# A nanobody against a ribosomal subunit interface protein

The binder covers a patch of β-strands and an adjoining loop on a ribosomal subunit interface protein from Paracoccaceae. The surface mixes charged and polar side chains with a few nonpolar ones. The binder is a 118-residue nanobody whose three binding loops are called CDR1, CDR2 and CDR3.

Target sequence: MQKRRDDMQFQMNTGSDIHGDRHLVDDAEKIVTAALGHLAHRLSRLEVHLADVNGAKGGADDIRCTIEARPEGMKPLAVTHSDANAKAAMHGAAKKLRTLLDSEFGKLARR

Starting nanobody: QVQLVESGGGLVQPGGSLRLSCVDSRSDLEFMIANWYRQAPGKERELVAALFSSGFAEYADSVKGRFTISRDNAKNTVYLQMRDLKPEDTAVYYCNLHYAGEQDDFPWGQGTQVTVSS

The two are predicted to dock like this:
């Protein structure tokens, strides 16, 4: 595949109450890049941060996902979303990031 | 309601050092990404350094090896340690802090002037 255009750095971090593993990391990159679609190719770096915000207490929206992104030609951006599990939290955060990127790229295009 | 204050600038000789500070007066807010920009007279504002919440730091080529961005979470403060300063580093320096979920429409602060002159 075209390595030069697709070289985005991906970093996954988990909070003290979430233990990362290879499957979670592999899933994170796939989930987030799929939700971003073609916009993923316009980023030089993504960081995904997961935390269990309710801990052992349980309840709705136990997992918070924060995504930090470095879009080409733009300042870094960050979004956050909470959901019942890590995959849902990541997917929700990635969709928020896509919306934010569409808006910010739209502003630049109008200039 | 600008609540971001840059400080630590001044006049230094070439080869000198300065440490810039950036403080949000609402010290209980968590920021994720921190940036330092600079703007020399007649030039566009440029990104100098960025620090992601992971600790990963990014630098403009012109300052790599001389500048270090860092943060002190206990003080909610971001630093730019500048070493081996050169006349080309003369500029007003601005920081910019990103909070998760906030919109990006923050006004710039006044910045802090760094002047490198013999």
């Amino acid at each position: 595949m075209q390595k030069r255009r697709d070289d985005m750095q991906f970093q996954m971090n988990t909070g003290s109450d979430i233990h990362g593993d290879r499957h979670l990391v592999d899933d994170a990159e796939k989930i987030v890049t799929a939700a971003l679609g073609h916009l993923a190719h316009r980023l030089s770096r993504l960081e995904v941060h997961l935390a269990d915000v309710n801990g052992a207490k349980g309840g709705a929206d136990d997992i918070r996902c924060t995504i930090e992104a470095r879009p080409e030609g733009m300042k870094p951006l960050a979004v956050t979303h909470s959901d019942a599990n890590a995959k849902a939290a990541m997917h929700g955060a990635a969709k928020k990031l896509r919306t934010l990127l569409d808006s910010e790229f739209g502003k630049l295009a109008r200039r | 309601q600008v609540q971001l204050v840059e400080s630590g600038g001044g006049l230094v000789q070439p080869g000198g050092s300065l440490r810039l500070s950036c403080v949000d007066s609402r010290s209980d807010l968590e920021f994720m990404i921190a940036n330092w920009y600079r703007q020399a007279p007649g030039k566009e504002r440029e990104l100098v350094a960025a620090l992601f919440s992971s600790g990963f730091a990014e630098y403009a080529d012109s300052v790599k090896g001389r500048f270090t961005i860092s943060r002190d979470n206990a003080k909610n403060t971001v630093y730019l340690q500048m070493r081996d300063l050169k006349p080309e580093d003369t500029a007003v320096y601005y920081c910019n802090l990103h909070y998760a979920g906030e919109q990006d429409d923050f006004p710039w602060g006044q910045g802090t002037q760094v002047t490198v002159s013999s």

Residues are numbered sequentially along each chain, with no antibody numbering scheme. All structures and binding changes here are computed, and none has been measured. Each variant is built on and compared with the incumbent, the best design so far, and its substitutions carry forward only if it takes that place.

## CDR2 and the target's strands

Q: What does S53→L/Y99→P, in the binder's CDR2 and CDR3, do to the starting design?

A: The variant is predicted to bind far worse. The binder's S53 hydrogen-bonds to target H49 and E68, and also reaches E68 through its backbone, while Y99 has no stable contact. Leucine lacks serine's hydroxyl, and proline restricts the backbone. The variant has no reliable placement on the target, and either substitution could contribute.

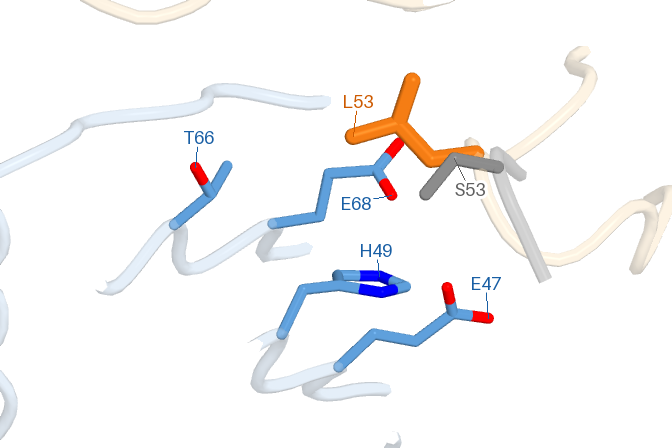
S53→L beside target E47, H49 and E68, with the old side chain in gray, the new one in orange and target residues in blue. Only one of the repeated predictions is pictured each time, with dashes for its possible hydrogen bonds; only those that persist from model to model count as bonds in the text.

Q: How does F52→L, in CDR2, fare?

A: Predicted binding is far worse. The binder's F52 rests against target R45, E47, E68 and P76, and with leucine no dependable complex emerges. Both side chains are hydrophobic, so the ring's broad, flat shape probably matters for spanning these residues.

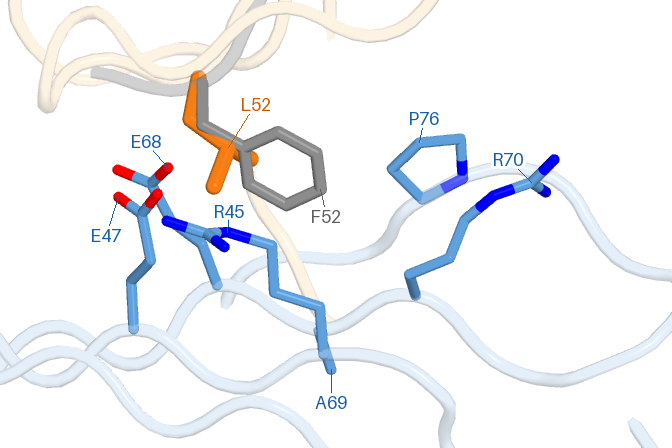
F52→L, laid onto the earlier design's pose, near target R45, E47, E68 and P76.

Q: What about S53→A/E58→Q, both in CDR2?

A: This pair is predicted to bind far worse. Alanine removes the hydroxyl that binder S53 offers target H49 and E68. Glutamine removes the charge behind binder E58's salt bridge to target R70. The binding mode becomes uncertain, and the two losses cannot be weighed separately.

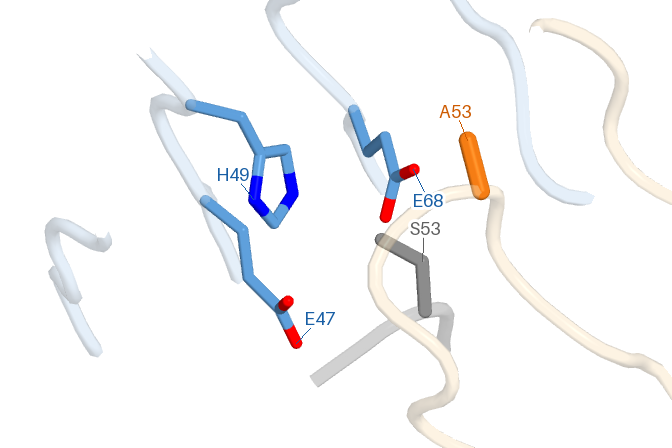
S53→A beside target E47, H49 and E68.

Q: What happens with S54→N, also in CDR2?

A: The nanobody is predicted to bind far worse. Its S54 holds target E47 with both backbone and side-chain hydrogen bonds. Asparagine can donate hydrogen bonds too, yet the variant finds no convincing position. A likely reading is that this spot needs serine's short reach.

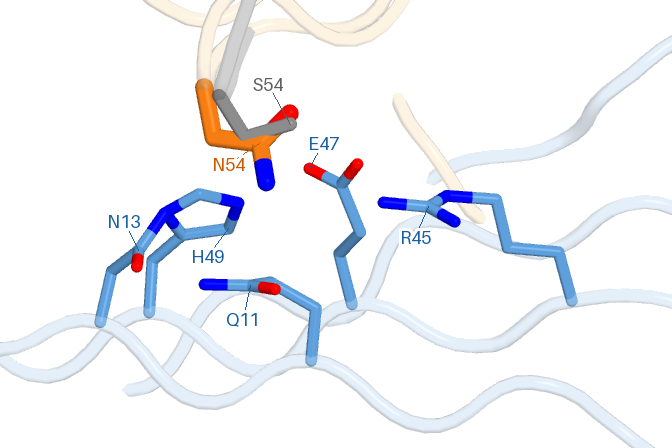
S54→N, laid onto the earlier design's pose, near target R45, E47 and H49.

Q: How does the CDR2 pair F52→D/F56→D compare?

A: It is predicted to bind far worse. Both binder phenylalanines lie against target R45. Aspartate might seem a natural partner for arginine, but the substitutions remove two rings and put negative charge near target E47 and E68. Lost packing and repulsion could both explain why no clear complex forms.

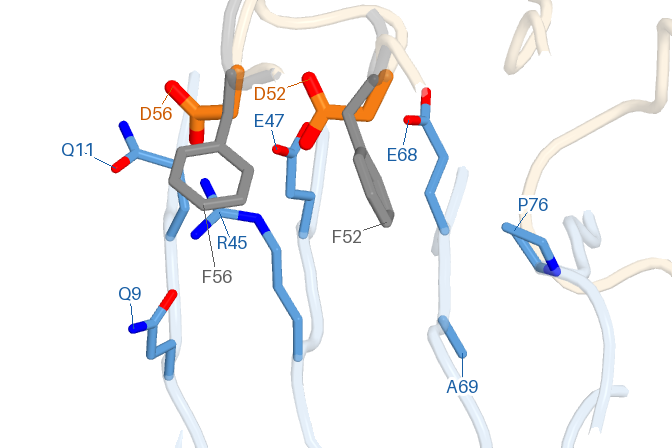
F52→D/F56→D, laid onto the earlier design's pose, near target R45, E47 and E68.

## CDR3 and CDR2 across the patch

Q: What is the effect of H98→I, in CDR3?

A: The variant is predicted to bind better and becomes the incumbent. The binder's histidine only grazes target P76 and L77, and isoleucine similarly grazes P76 and A78. A nonpolar side chain may suit this nonpolar stretch, though such faint contacts do not explain the gain.

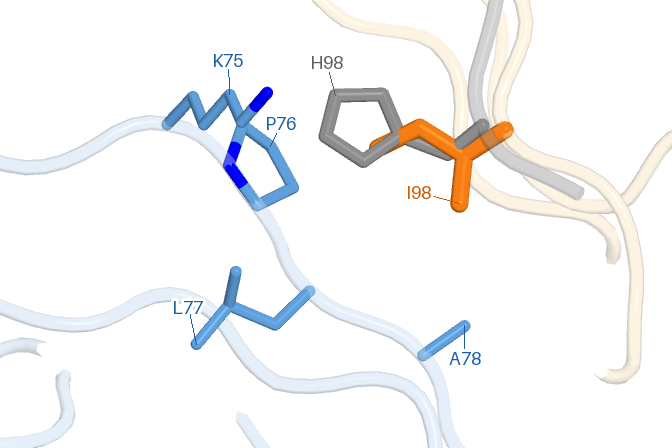
H98→I beside target P76, L77 and A78.

Q: With I98 in place, what does F52→Y/S54→I/E102→L do?

A: Binding is predicted to be far worse, with no trustworthy placement. Tyrosine adds a hydroxyl to a binder ring already surrounded by target R45, E47, E68, R70 and P76. Isoleucine cannot reproduce S54's side-chain bond to target E47. The binder's E102, in CDR3, has no lasting contact, so the CDR2 substitutions are the likelier causes.

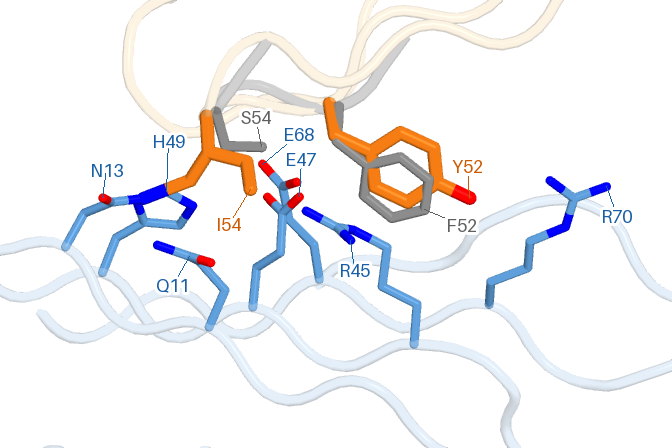
F52→Y/S54→I among target R45, E47, E68 and R70.

Q: Where does S53→P/F56→H/Q103→L leave the binder?

A: It is predicted to bind far worse. Proline removes both the hydroxyl and the backbone NH at binder position 53, which bonds to target H49 and E68. Histidine offers target R45 a smaller, more polar ring, and binder Q103 has no regular partner to lose. The complex is too uncertain to apportion the damage.

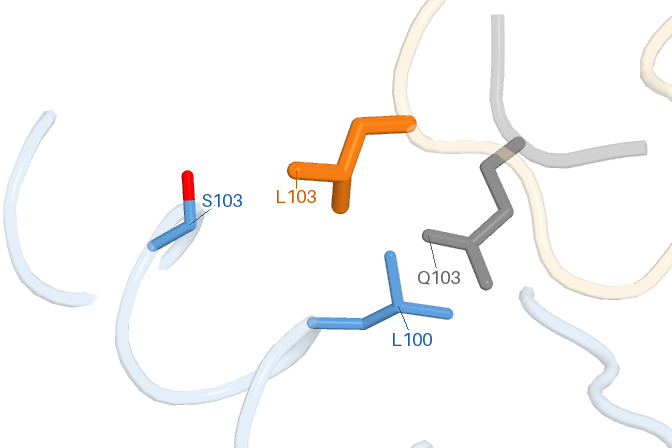
The binder's Q103→L near target L100 and S103.

Q: What does S53→V do by itself?

A: Valine here is predicted to bind far worse, and no settled binding mode remains. This isolates binder position 53. Its serine hydrogen-bonds to target H49 and E68, and a branched, nonpolar side chain probably fits poorly among those polar groups.

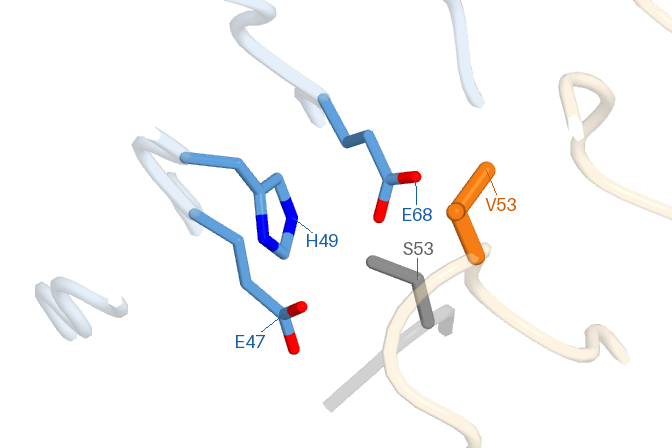
S53→V beside target E47, H49 and E68.

Q: How does I98→P/G101→K, within CDR3, turn out?

A: The pair is predicted to bind worse. Binder P98 still brushes target P76 and A78, but K101 gives up glycine's light touch on target T80. The binder also loses the packing of A100 on target T80 and of F52 on target P76. Adding proline and removing glycine may reshape the loop.

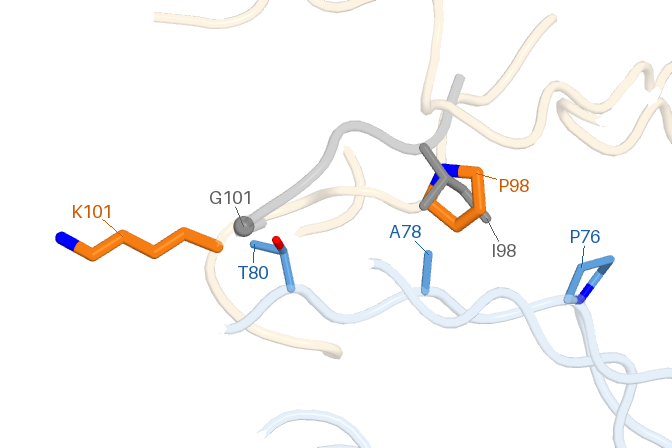
I98→P/G101→K near target P76, A78 and T80.

Q: What comes of D28→S/S53→L/E58→D, spanning CDR1 and CDR2?

A: Predicted binding is worse. Binder position 28 makes no consistent contact either way. L53 leans on target H49 and keeps the backbone bond to E68, but loses serine's side-chain bonds. Binder D58 retains the salt bridge to target R70 without glutamate's packing. Binder M32 also slips off target E68, and F52 off R45. Leucine can therefore be accommodated at 53 in this setting, though apparently in a looser interface.

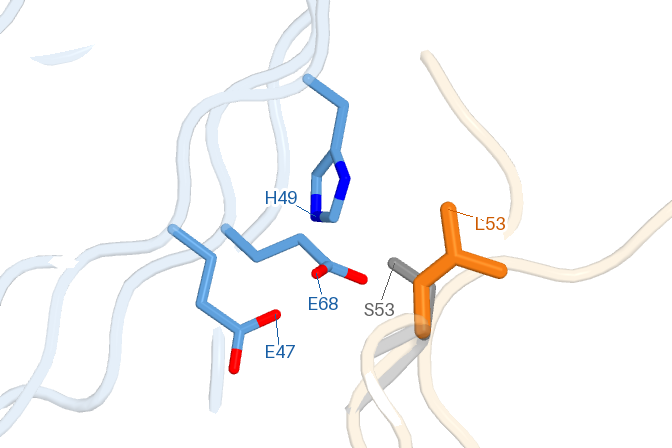
S53→L beside target E47, H49 and E68.

## CDR1 and CDR2 at the target's charged side chains

Q: What follows from M32→R/A50→T, in CDR1 and CDR2?

A: This variant is predicted to bind better, and both substitutions join I98 in the incumbent. Binder R32 keeps methionine's packing on target T66 and E68 and adds a salt bridge to E68. T50 hydrogen-bonds to target R70, where alanine merely skims P76. Binder S54 gains a bond to target R45, while S53 loses its bond to H49. Both new side chains suit their charged neighbors, so either could drive the gain.

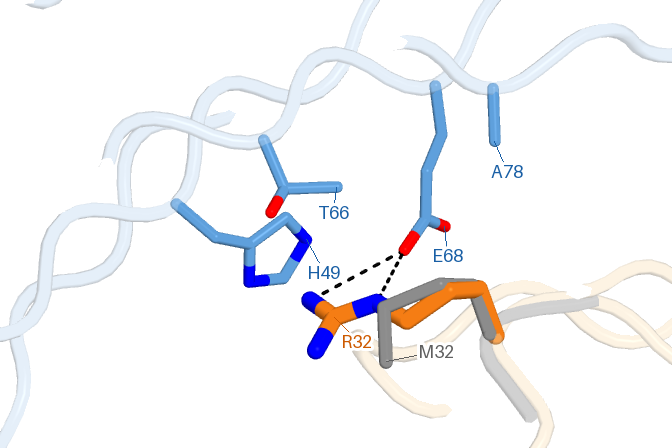
M32→R near target T66, E68 and A78.

Q: How does the binder respond to F56→L in CDR2?

A: It is predicted to bind worse. Leucine still lies against target R45, and binder T50 gains packing on target R70, but S54 loses its bond to R45. An aromatic face probably supports the arginine's flat, charged end better than leucine does.

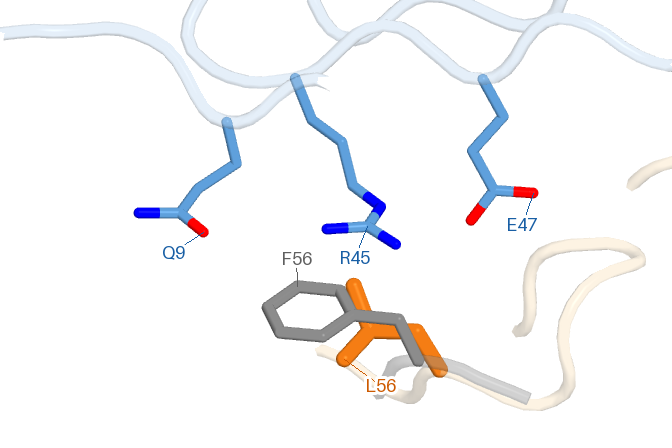
F56→L beside target Q9, R45 and E47.

Q: What results from I33→V/N35→E/F56→Y, across CDR1 and CDR2?

A: The trio is predicted to bind better and carries forward as the incumbent. Binder V33 preserves the packing on target E68 and P76. E35 presses against P76, which asparagine hardly reaches, and forms a salt bridge with target R70. Y56 stays on target R45 and adds a hydrogen bond to Q9.

Elsewhere, binder I98 settles against target L77 and G101 forms a backbone-to-backbone bond with target A78, while F52 leaves P76. The new polar pairings plausibly help, but no substitution can claim the gain alone.

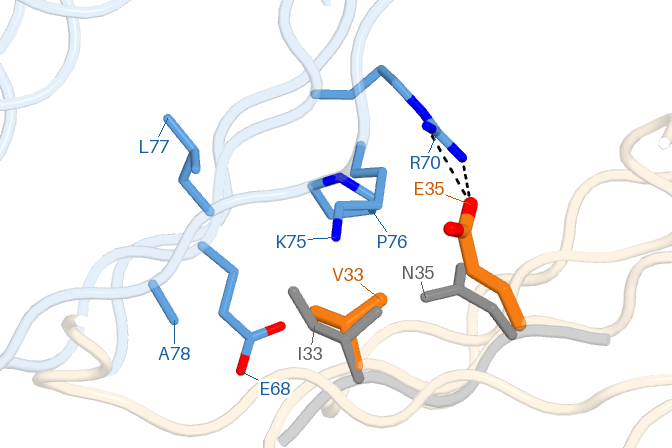
I33→V/N35→E near target E68, R70 and P76.

Q: What does E35→N/S53→P do to this incumbent?

A: The result is predicted to bind far worse, without a credible placement. Restoring the binder's asparagine removes the charge that pairs with target R70, and proline disrupts the hydrogen bonding of position 53 to target E68. Earlier incumbents sit on the target with N35, which makes proline the stronger suspect.

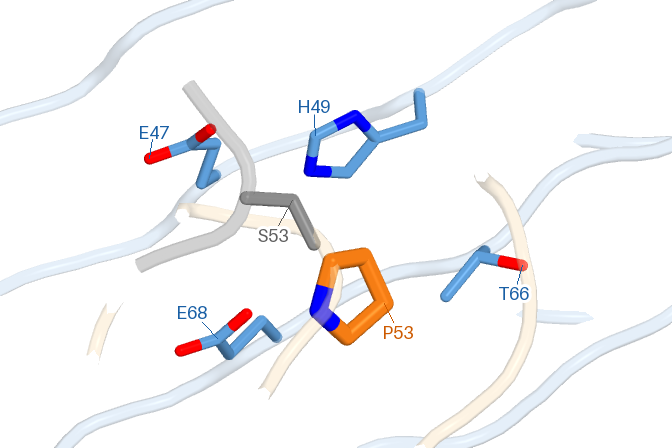
S53→P near target E47, H49 and E68.

Q: And Y56→Q on its own?

A: Glutamine is predicted to bind worse. It maintains the binder's contact with target R45 but loses the hydrogen bond to Q9. Together with the leucine variant, this suggests that position 56 benefits from a ring, with tyrosine's hydroxyl supplying the reach to Q9.

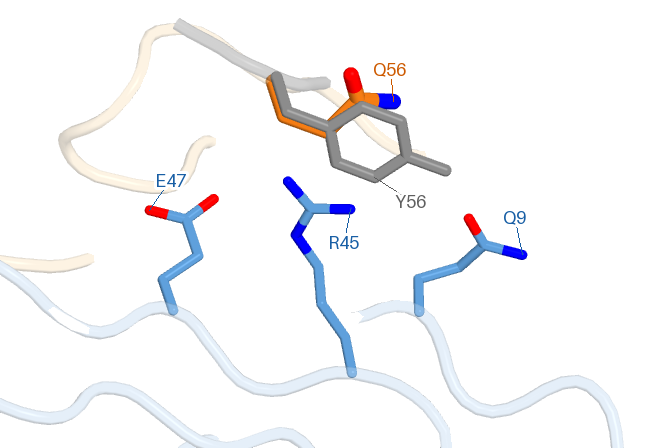
Y56→Q beside target Q9, R45 and E47.

Q: What is the outcome of E35→D/T50→V?

A: The variant is predicted to bind far worse. Both binder positions engage target R70. Aspartate keeps E35's charge on a shorter arm, while valine keeps T50's shape without its hydroxyl. No well-defined complex remains, perhaps because both links to R70 are disturbed together.

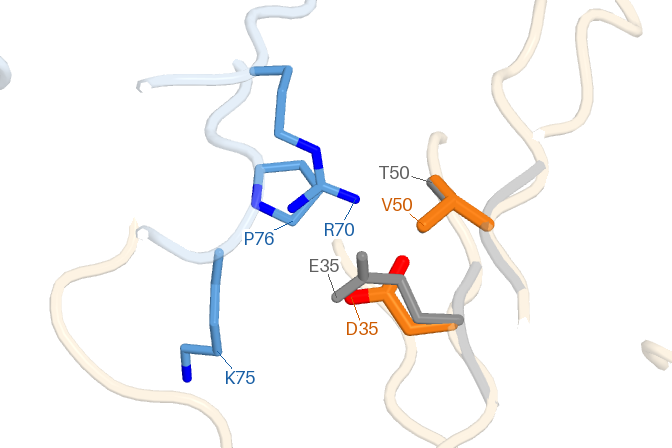
E35→D/T50→V, laid onto the earlier design's pose, near target R70, K75 and P76.

## Where CDR2 and CDR3 meet the sheet and loop

Q: How does T50→Y/S54→Q/N96→D perform?

A: Far worse binding is predicted, and the nanobody's position is unresolved. Tyrosine puts a large ring where binder T50 bonds to target R70, and glutamine lengthens the side chain with which S54 holds target E47. Binder N96, in CDR3, has only marginal contact with target K75. Crowding in CDR2 could outweigh any attraction between the new aspartate and that lysine.

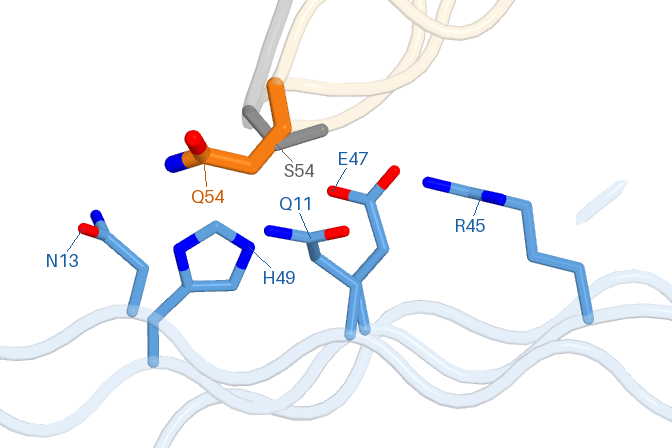
S54→Q near target R45, E47 and H49.

Q: What does S54→P/A100→W, in CDR2 and CDR3, bring?

A: This pair is predicted to bind far worse. Proline lacks the groups with which binder S54 donates hydrogen bonds to target E47. Binder A100 nestles against target A78, V79 and T80, where tryptophan may be too large. No reliable complex emerges, so the cost of each stays unknown.

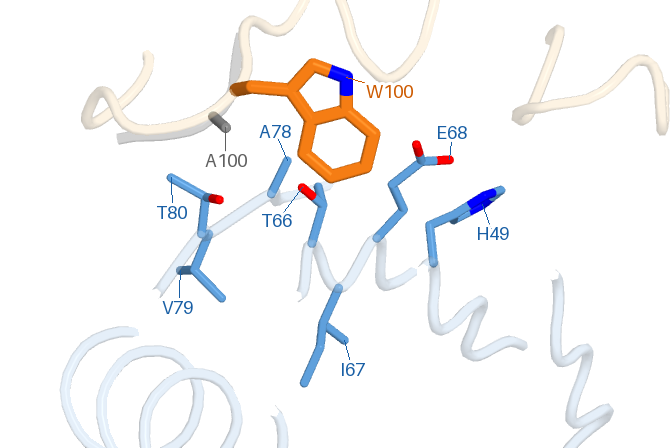
A100→W, laid onto the earlier design's pose, near target A78, V79 and T80.

## The whole interface

The best design overall carries M32→R/I33→V/N35→E/A50→T/F56→Y/H98→I. It is predicted to bind far better than the starting nanobody, and its modelled interface is a confident one.

Final nanobody: QVQLVESGGGLVQPGGSLRLSCVDSRSDLEFRVAEWYRQAPGKERELVATLFSSGYAEYADSVKGRFTISRDNAKNTVYLQMRDLKPEDTAVYYCNLIYAGEQDDFPWGQGTQVTVSS

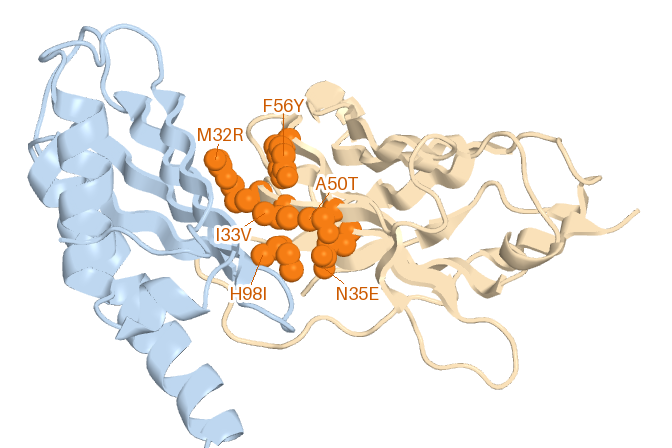
The final complex, with the target in pale blue, the binder in pale orange and side chains that differ from the start as orange spheres.

## What this target wants from a binder

The predictions favor a CDR2 with two rings and two serines. Binder F52 lies across target R45 and E47, and Y56 covers R45 while bonding to Q9. S53 and S54 hold target E68 and E47, respectively, through both backbone and side chain. Every variant that replaces F52, S53 or S54 is predicted to bind worse, usually far worse, and single substitutions support this at all three positions.

Around that core, the predictions favor complementary partners for the target's charges: binder R32 for target E68, and binder E35 and the T50 hydroxyl for target R70. These arrive in combined variants, so their individual worth is uncertain. Along target P76 to T80, the favored binder residues are nonpolar or small, with V33, I98 and A100 providing packing and G101 bonding to the backbone of A78.

The predictions argue against giving up the rings at binder positions 52 and 56, putting bulk or proline at 53 and 54, and weakening both links to target R70 at once. Keeping a side chain's general character is often not enough here, because its length and shape also appear to matter.